# Nanobody variants against TrbB

The target was TrbB, the type-F conjugative transfer system pilin assembly thiol-disulfide isomerase from Gammaproteobacteria.

Target sequence: MPFLRTLVLAFLIHATTAHAAMQNQYALVFFFESTCPYCHKTAPKITRLGERFQLPVYAFSVDGPGIPGFEVPIPVTPEIGKTFFPGQRKTVMPATFLMNVNSRKFSRLSIGDVPESTLAHSIQNALNDPRVQEALQ

Starting nanobody sequence: QWQLVESGGGLVQAGGSLRLSCTASGFTLSNYVVGWYRQTAGNEREWVAFILVDGYTIYADSVKGRFTISRDNAKNTVYLQMNSLKPEDTAVYYCAAGVWKPIGLKGYWGQGTPVTVSS

Folding the sequences together gives this model.
Amino acid sequence: MPFLRTLVLAFLIHATTAHAAMQNQYALVFFFESTCPYCHKTAPKITRLGERFQLPVYAFSVDGPGIPGFEVPIPVTPEIGKTFFPGQRKTVMPATFLMNVNSRKFSRLSIGDVPESTLAHSIQNALNDPRVQEALQ
Amino acid sequence: QWQLVESGGGLVQAGGSLRLSCTASGFTLSNYVVGWYRQTAGNEREWVAFILVDGYTIYADSVKGRFTISRDNAKNTVYLQMNSLKPEDTAVYYCAAGVWKPIGLKGYWGQGTPVTVSS
């Protein structure tokens, strides 16, 4: 049984390390407007997916007030708006991104309200895609 | 179980300084976005400053250059250093932590700490 015990320890060590790295590196970024019905429908999906993928959520309010589930949002400053929506004349809400918190680089996951399974696949694909991970370094 | 407690408010003359503290118990504050808000009587709360998980800070235009938000992870505490205070800064100051934990609303406000700036 020494062979089996060694494999179990190696698996647990790798899983713990990967989990800690994801907590320290990536976040979901959720942009909303407080009166937007699609934003209200999307918010609980963001909460559940942040939990499922163990990603912190930065929630940004374009108009300032919060919504249920994100009562303490970060207000969108002009600099934040230009960073995430460069050259945008009008921004469609809600919008969701995956961001590397160390590099401040990000990839868009969704625009508008989408099925939770669609957003979950987008997150999983981004986290598993070496091109996305390299681009976000 | 989860608790945020503000402290450090009080009466100060214009031009003076105060340091507000926001201490968490029951959770690790450094895993959250933390913001300071303020509210005057009869008005909506306005945001003042935020500190993100990575240490990035955001300030309202009215406080830039005068206020500094910072984090002390060892004390599970976020500070708001308020310098060059003006009578317009008179308000009840609240801290709040952003939500990214499982089901249950976790966006909490403390009870607030009053700041009065006399002219």

All structures and binding effects described here were predicted by computation, and none was measured.

## The CDR2 and CDR3 loops

The first mutant had phenylalanine in place of Leu52 in CDR2 and glycine in place of Trp100 in CDR3 (numbering is sequential along each chain). It ranked about level with the starting nanobody, which remained the working design. Neither molecule could be placed reliably on the target, so contacts offered no explanation, and the effects of the two changes could not be separated.

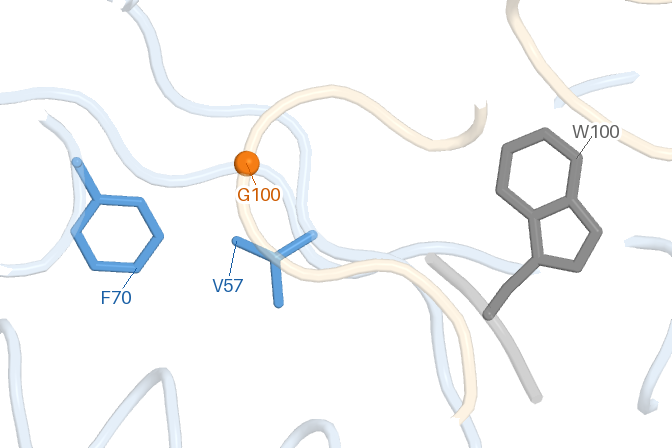
Glycine in place of Trp100 near target Val57 and Phe70, with the old binder laid onto the new pose (old side chain gray, new one orange, target residues blue). The close-ups each come from a single predicted structure, whose polar contacts are dashed; the text counts only contacts that most of the models share.

With aspartate in place of Tyr56 in CDR2 and serine in place of Pro102 in CDR3, the nanobody was a poorer predicted binder. The pair exchanged an aromatic ring for a negative charge and a rigid residue for a flexible one. The binding mode stayed uncertain, leaving the cause unknown, and both changes were dropped.

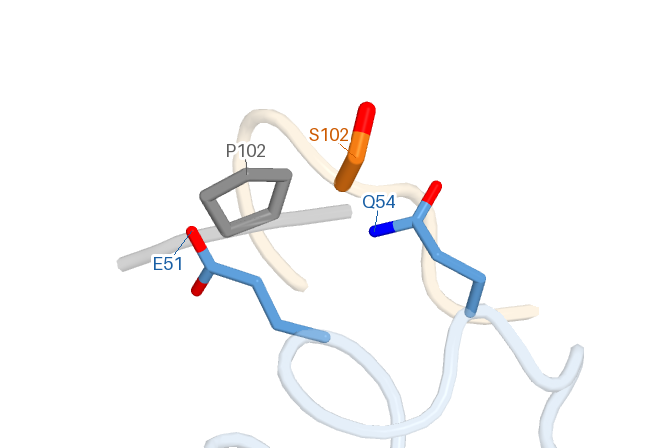
Serine in place of Pro102, with target Glu51 and Gln54.

Phenylalanine in place of Asp54 in CDR2 had a positive predicted effect. The nanobody now took up a well-defined position, with the new ring against target Tyr58, Met99, Val101 and Arg104. These residues offer an aromatic face, nonpolar side chains and the long arm of an arginine, a surface that probably suited a large hydrophobic ring better than a short carboxylate. This mutant became the working design.

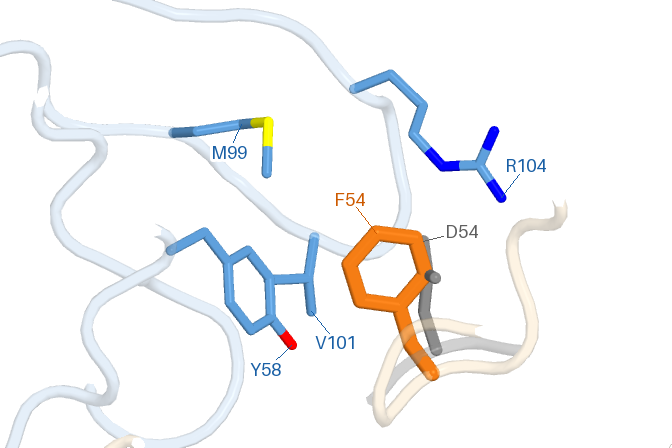
Phenylalanine in place of Asp54, with target Tyr58, Met99, Val101 and Arg104.

A CDR3 mutant with asparagine in place of both Val99 and Ile103 ranked higher. Val99 had made no lasting contact with the target, Ile103 had only grazed target Glu51, and neither asparagine found a steady partner. Elsewhere, binder Phe50 gained contact with target Val72. Making these two positions polar may have altered how the loop sat, but neither change could be credited alone. Both were carried forward.

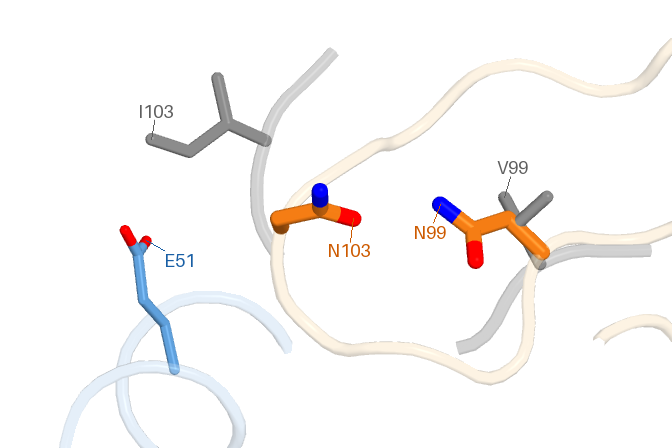
Asparagine in place of Val99 and of Ile103, with target Glu51.

## CDR2 positions 50, 58 and 54

With leucine in place of Phe50, the nanobody was predicted to bind far more weakly. The phenylalanine had lain along a nonpolar target loop made of Val72, Pro73, Ile74 and Pro75, whereas the mutant had no dependable binding mode. Since leucine is also hydrophobic, the result suggested that the size or flatness of the ring mattered. Phe50 was kept.

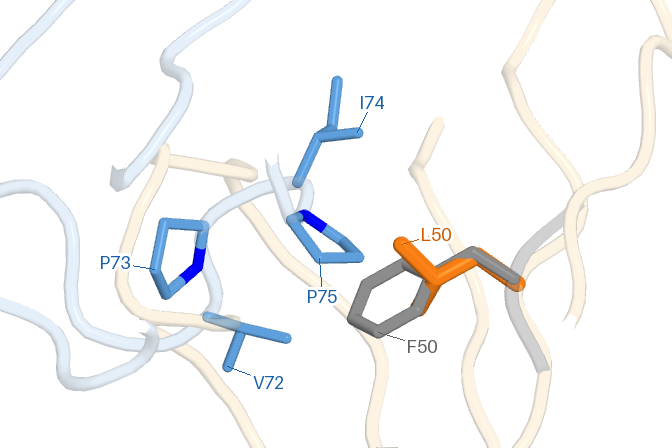
Leucine in place of Phe50 beside target Val72 to Pro75, with the mutant laid onto the earlier design's pose.

Serine in place of Phe50 had a strongly negative predicted effect. Of the loop that the ring had covered, the small polar side chain only brushed target Ile74. Binder Tyr37 gained a hydrogen bond to the backbone of target Pro73, while binder Trp47 and Leu52 met target Thr77 and Tyr58, respectively. These gains apparently could not replace the lost nonpolar contact, and the mutant was set aside.

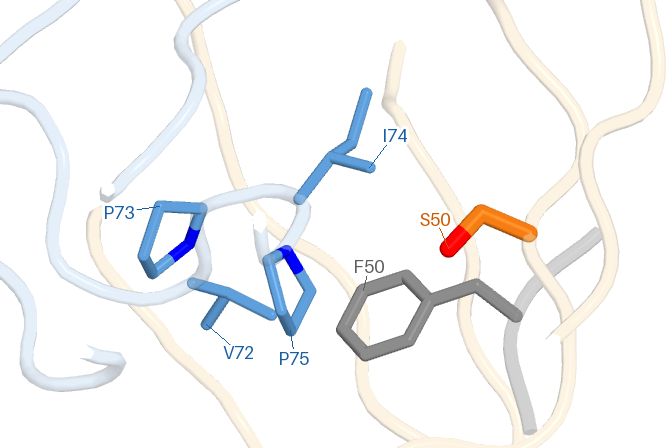
Serine in place of Phe50, with target Val72, Pro73, Ile74 and Pro75.

Isoleucine in place of Phe50 ranked lower than the working design. It held on to target Pro75 but lost the rest of the loop, probably because a branched side chain could not span it as the ring had. The drop came despite new contacts from binder Trp47 to target Thr77 and from binder Tyr56 to target Arg104, plus a salt bridge between binder Lys64 and target Glu79. Phe50 stayed.

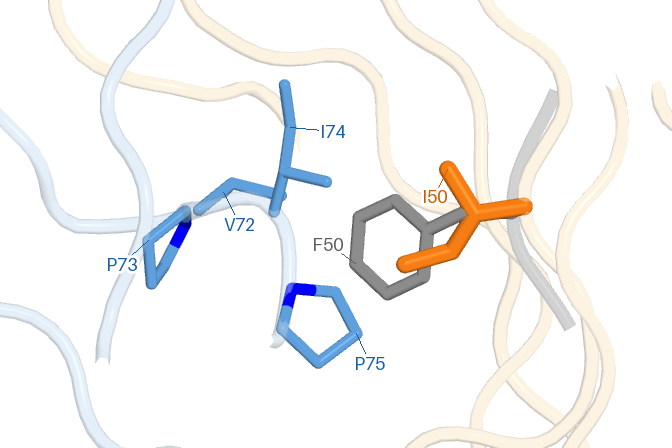
Isoleucine in place of Phe50, beside the target loop from Val72 to Pro75.

Phenylalanine in place of Ile58 was expected to hurt binding. The isoleucine had lightly touched target Ile74, Pro75, Thr77 and Ile80, and the ring pressed more firmly on Ile80. Binder Trp47 and Tyr56 also reached target Thr77 and Arg104, but binder Phe50 lost target Val72 and Pro73. The extra bulk may have shifted the nanobody at the expense of Phe50, and the change was not kept.

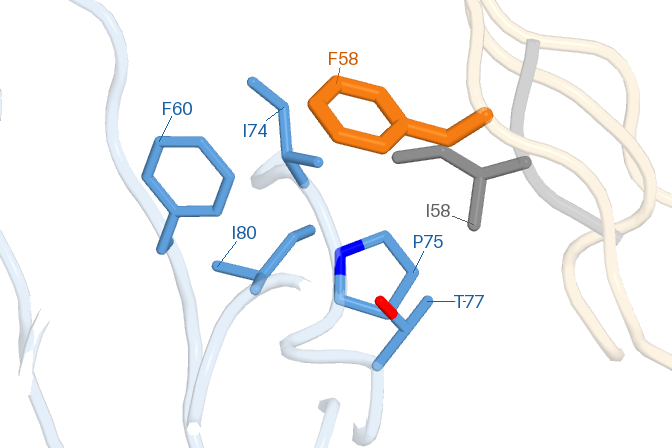
Phenylalanine in place of Ile58, with target Phe60, Ile74, Pro75, Thr77 and Ile80.

Serine in place of Phe54 gave a poorer predicted binder. In the working design the ring rested against target Tyr58 and Val101, while serine made no persistent contact. Together with the earlier aspartate, this suggested that short polar side chains, charged or not, left the patch uncovered. Phe54 was retained.

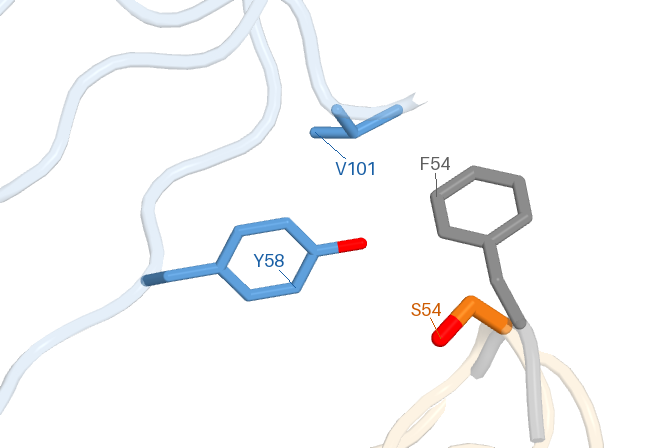
Serine in place of Phe54, with target Tyr58 and Val101.

## The target strand at Val57 and nearby loops

The mutant with threonine in place of Trp100 in CDR3 was predicted to bind more tightly. Tryptophan had leaned on target Pro56 and Tyr58 while its backbone formed a hydrogen bond with the backbone of target Val57. Threonine gave up Pro56 but preserved the other interactions. Meanwhile, binder Leu52 reached target Tyr58, and binder Pro102 reached target Thr47. A compact, beta-branched residue suits an extended backbone and may have let its neighbors settle closer. This became the working design.

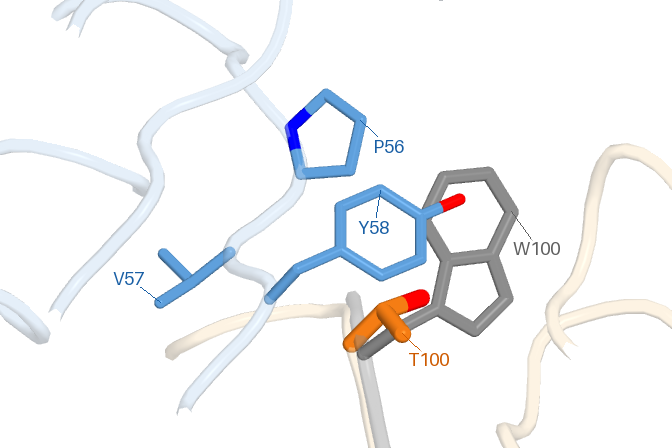
Threonine in place of Trp100, with target Pro56, Val57 and Tyr58.

Isoleucine in place of Phe50, now tested alongside Thr100, ranked far lower. Coverage of the target loop again shrank to Pro75. Binder Leu52 lost target Tyr58, and binder Pro102 lost target Thr47 while picking up Gln54. The ring therefore seemed to help position other parts of the interface too, and it was kept.

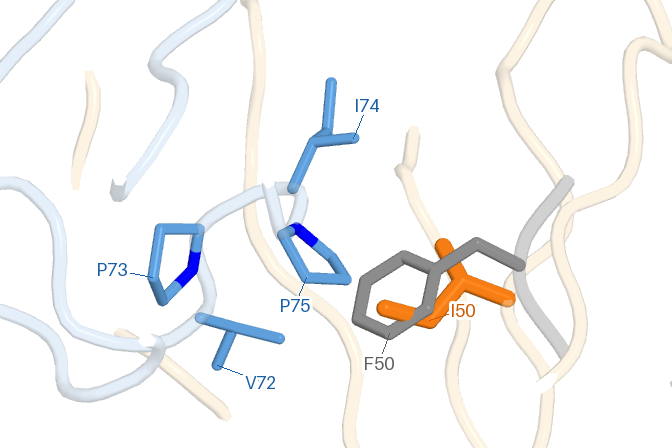
Isoleucine in place of Phe50, with target Val72, Pro73, Ile74 and Pro75.

Arginine in place of Lys101 in CDR3 was expected to help. Lysine had had no stable partner on the target, and arginine made only glancing contact with target Gln54. Arginine keeps the positive charge and offers more hydrogen-bond donors, but so faint a contact did not explain the gain. The change joined the working design.

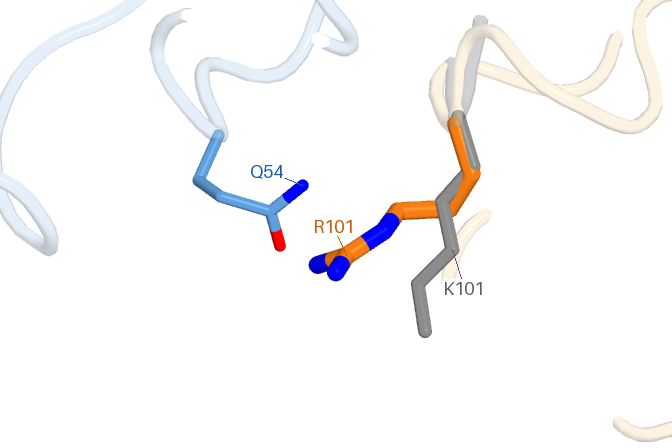
Arginine in place of Lys101, with target Gln54.

## CDR1 position 33

The predicted effect of threonine in place of Val33 was negative. Valine had touched both target Tyr58 and Ile74, bridging the strand and the nonpolar loop, whereas threonine kept only Ile74. The two side chains have nearly the same shape, so the likely cost was exchanging a methyl group for a hydroxyl in a hydrophobic spot. Val33 stayed.

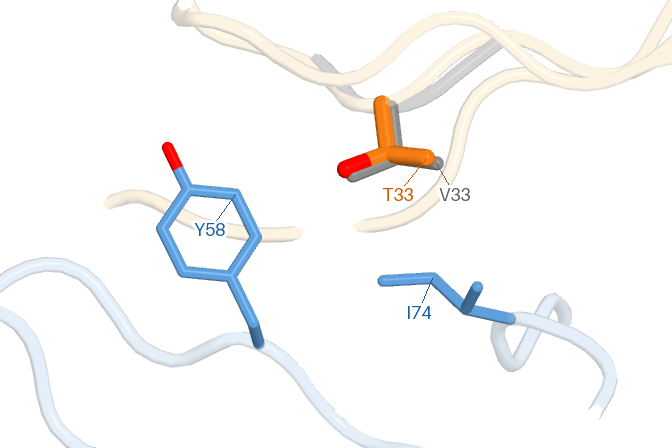
Threonine in place of Val33, with target Tyr58 and Ile74.

Phenylalanine in place of Val33 made a much poorer predicted binder. The ring kept target Ile74 and reached Val72 but lost Tyr58, and binder Phe50 lost its own contact with target Val72. The two rings may have competed for the same surface. Position 33 appeared to need a side chain both small and nonpolar, and valine was retained.

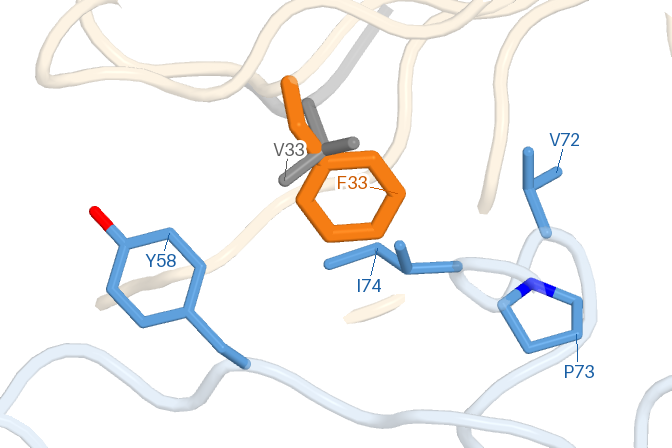
Phenylalanine in place of Val33, with target Tyr58, Val72, Pro73 and Ile74.

## CDR2 and CDR3 around target Tyr58 and Arg104

With leucine in place of Phe54, binding was predicted to be far weaker. The ring had spanned target Tyr58, Met99, Val101 and Arg104, but leucine reached only Val101. Binder Ile58 also came away from target Ile80. As at position 50, hydrophobicity alone seemed insufficient without the breadth of an aromatic ring. The working design was unchanged.

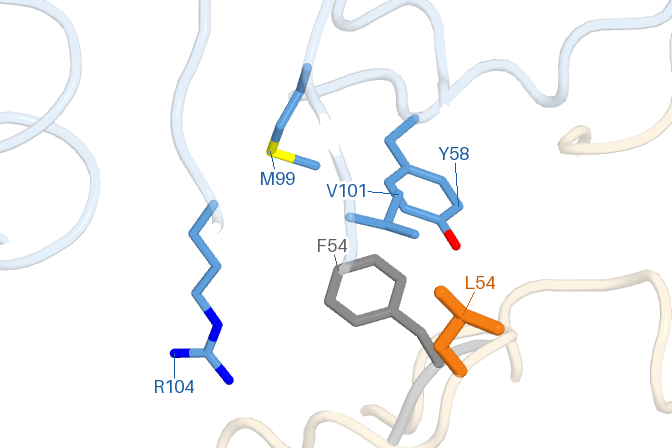
Leucine in place of Phe54, with target Tyr58, Met99, Val101 and Arg104.

A mutant combining tyrosine in place of Thr100 with serine in place of Pro102 ranked far lower. Tyrosine preserved the backbone hydrogen bond to target Val57 and lay against Pro56, Val57 and Tyr58. Proline had sat on the target helix at Thr47, Gly50 and Glu51, of which serine kept only Glu51. Lost helix contact, a looser CDR3 or renewed bulk at position 100 could each have contributed. Neither change was carried forward.

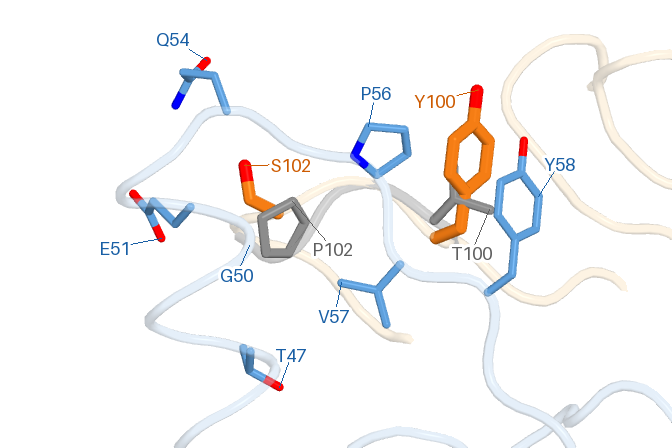
Tyrosine in place of Thr100 and serine in place of Pro102, with target Thr47, Gly50, Glu51, Gln54 and Pro56 to Tyr58.

Methionine in place of Val53 in CDR2 was expected to hurt. Both side chains contacted target Tyr58, so the local contacts did not account for the result. Farther off, binder Thr100 gained packing against target Val57, while binder Pro102 lost target Thr47. The longer side chain may have nudged the nanobody out of its earlier fit. Val53 was kept.

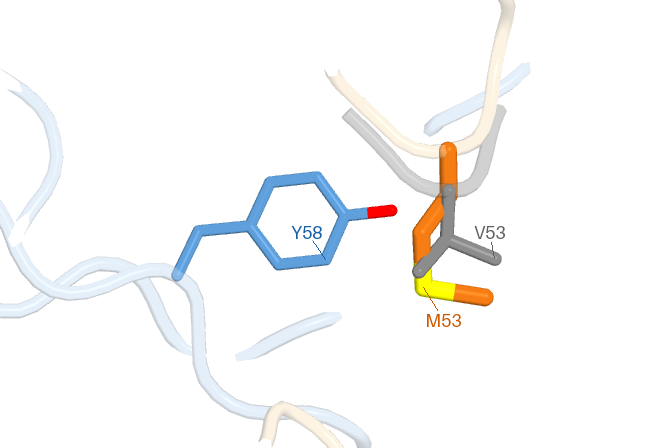
Methionine in place of Val53, with target Tyr58.

Alanine in place of Tyr56 in CDR2 had a negative predicted effect. The tyrosine had rested against target Arg104, which alanine scarcely reached. Binder Leu52 and Pro102 also lost target Tyr58 and Thr47, respectively. Aromatic rings pair well with arginine, and this one may have steadied the wider interface. Tyr56 remained.

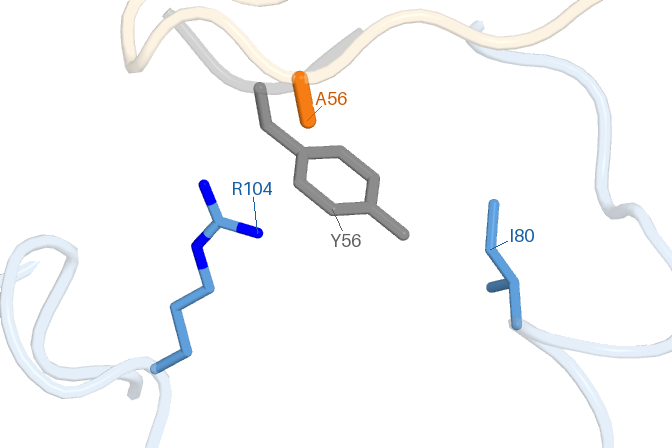
Alanine in place of Tyr56, with target Ile80 and Arg104.

## The whole interface

The best design of the series differed from the start by Phe54, Asn99, Thr100, Arg101 and Asn103. It ranked far higher than the starting nanobody, and its interface was predicted with confidence.

Final nanobody sequence: QWQLVESGGGLVQAGGSLRLSCTASGFTLSNYVVGWYRQTAGNEREWVAFILVFGYTIYADSVKGRFTISRDNAKNTVYLQMNSLKPEDTAVYYCAAGNTRPNGLKGYWGQGTPVTVSS

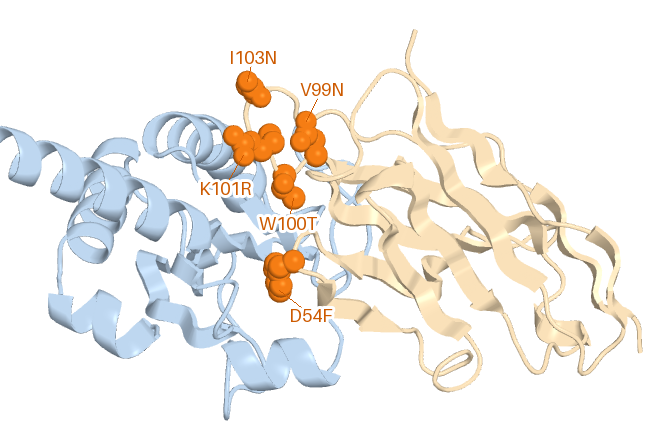
The whole final complex, with the target pale blue, the binder pale orange and the side chains that differ from the start as orange spheres.

The predictions favored a largely nonpolar interface built on two CDR2 rings. Binder Phe50 covered the target loop from Val72 to Pro75, and binder Phe54 covered target Tyr58, Met99, Val101 and Arg104. Another aromatic residue, binder Tyr56, was preferred over alanine beside target Arg104. Around these rings, compact hydrophobic residues were favored: binder Val33 between target Tyr58 and Ile74, Val53 on target Tyr58, and Ile58 on target Ile80. Binder Trp47, Leu52, Ala96 and Leu105 also made contact, but none was changed on its own.

In CDR3, the predictions favored threonine over tryptophan at position 100, where the backbone paired with target Val57. Binder Pro102 lay on the target helix, although its contribution was never isolated. Arginine at 101 and the asparagine pair at 99 and 103 were preferred despite little or no direct contact.

The predictions argued against small polar or aliphatic replacements for either phenylalanine, a polar group at position 33, and bulkier or longer side chains at 33, 53 or 58. New contacts elsewhere, even a hydrogen bond or a salt bridge, did not compensate in any mutant that loosened the modelled fit of position 50 against the target loop.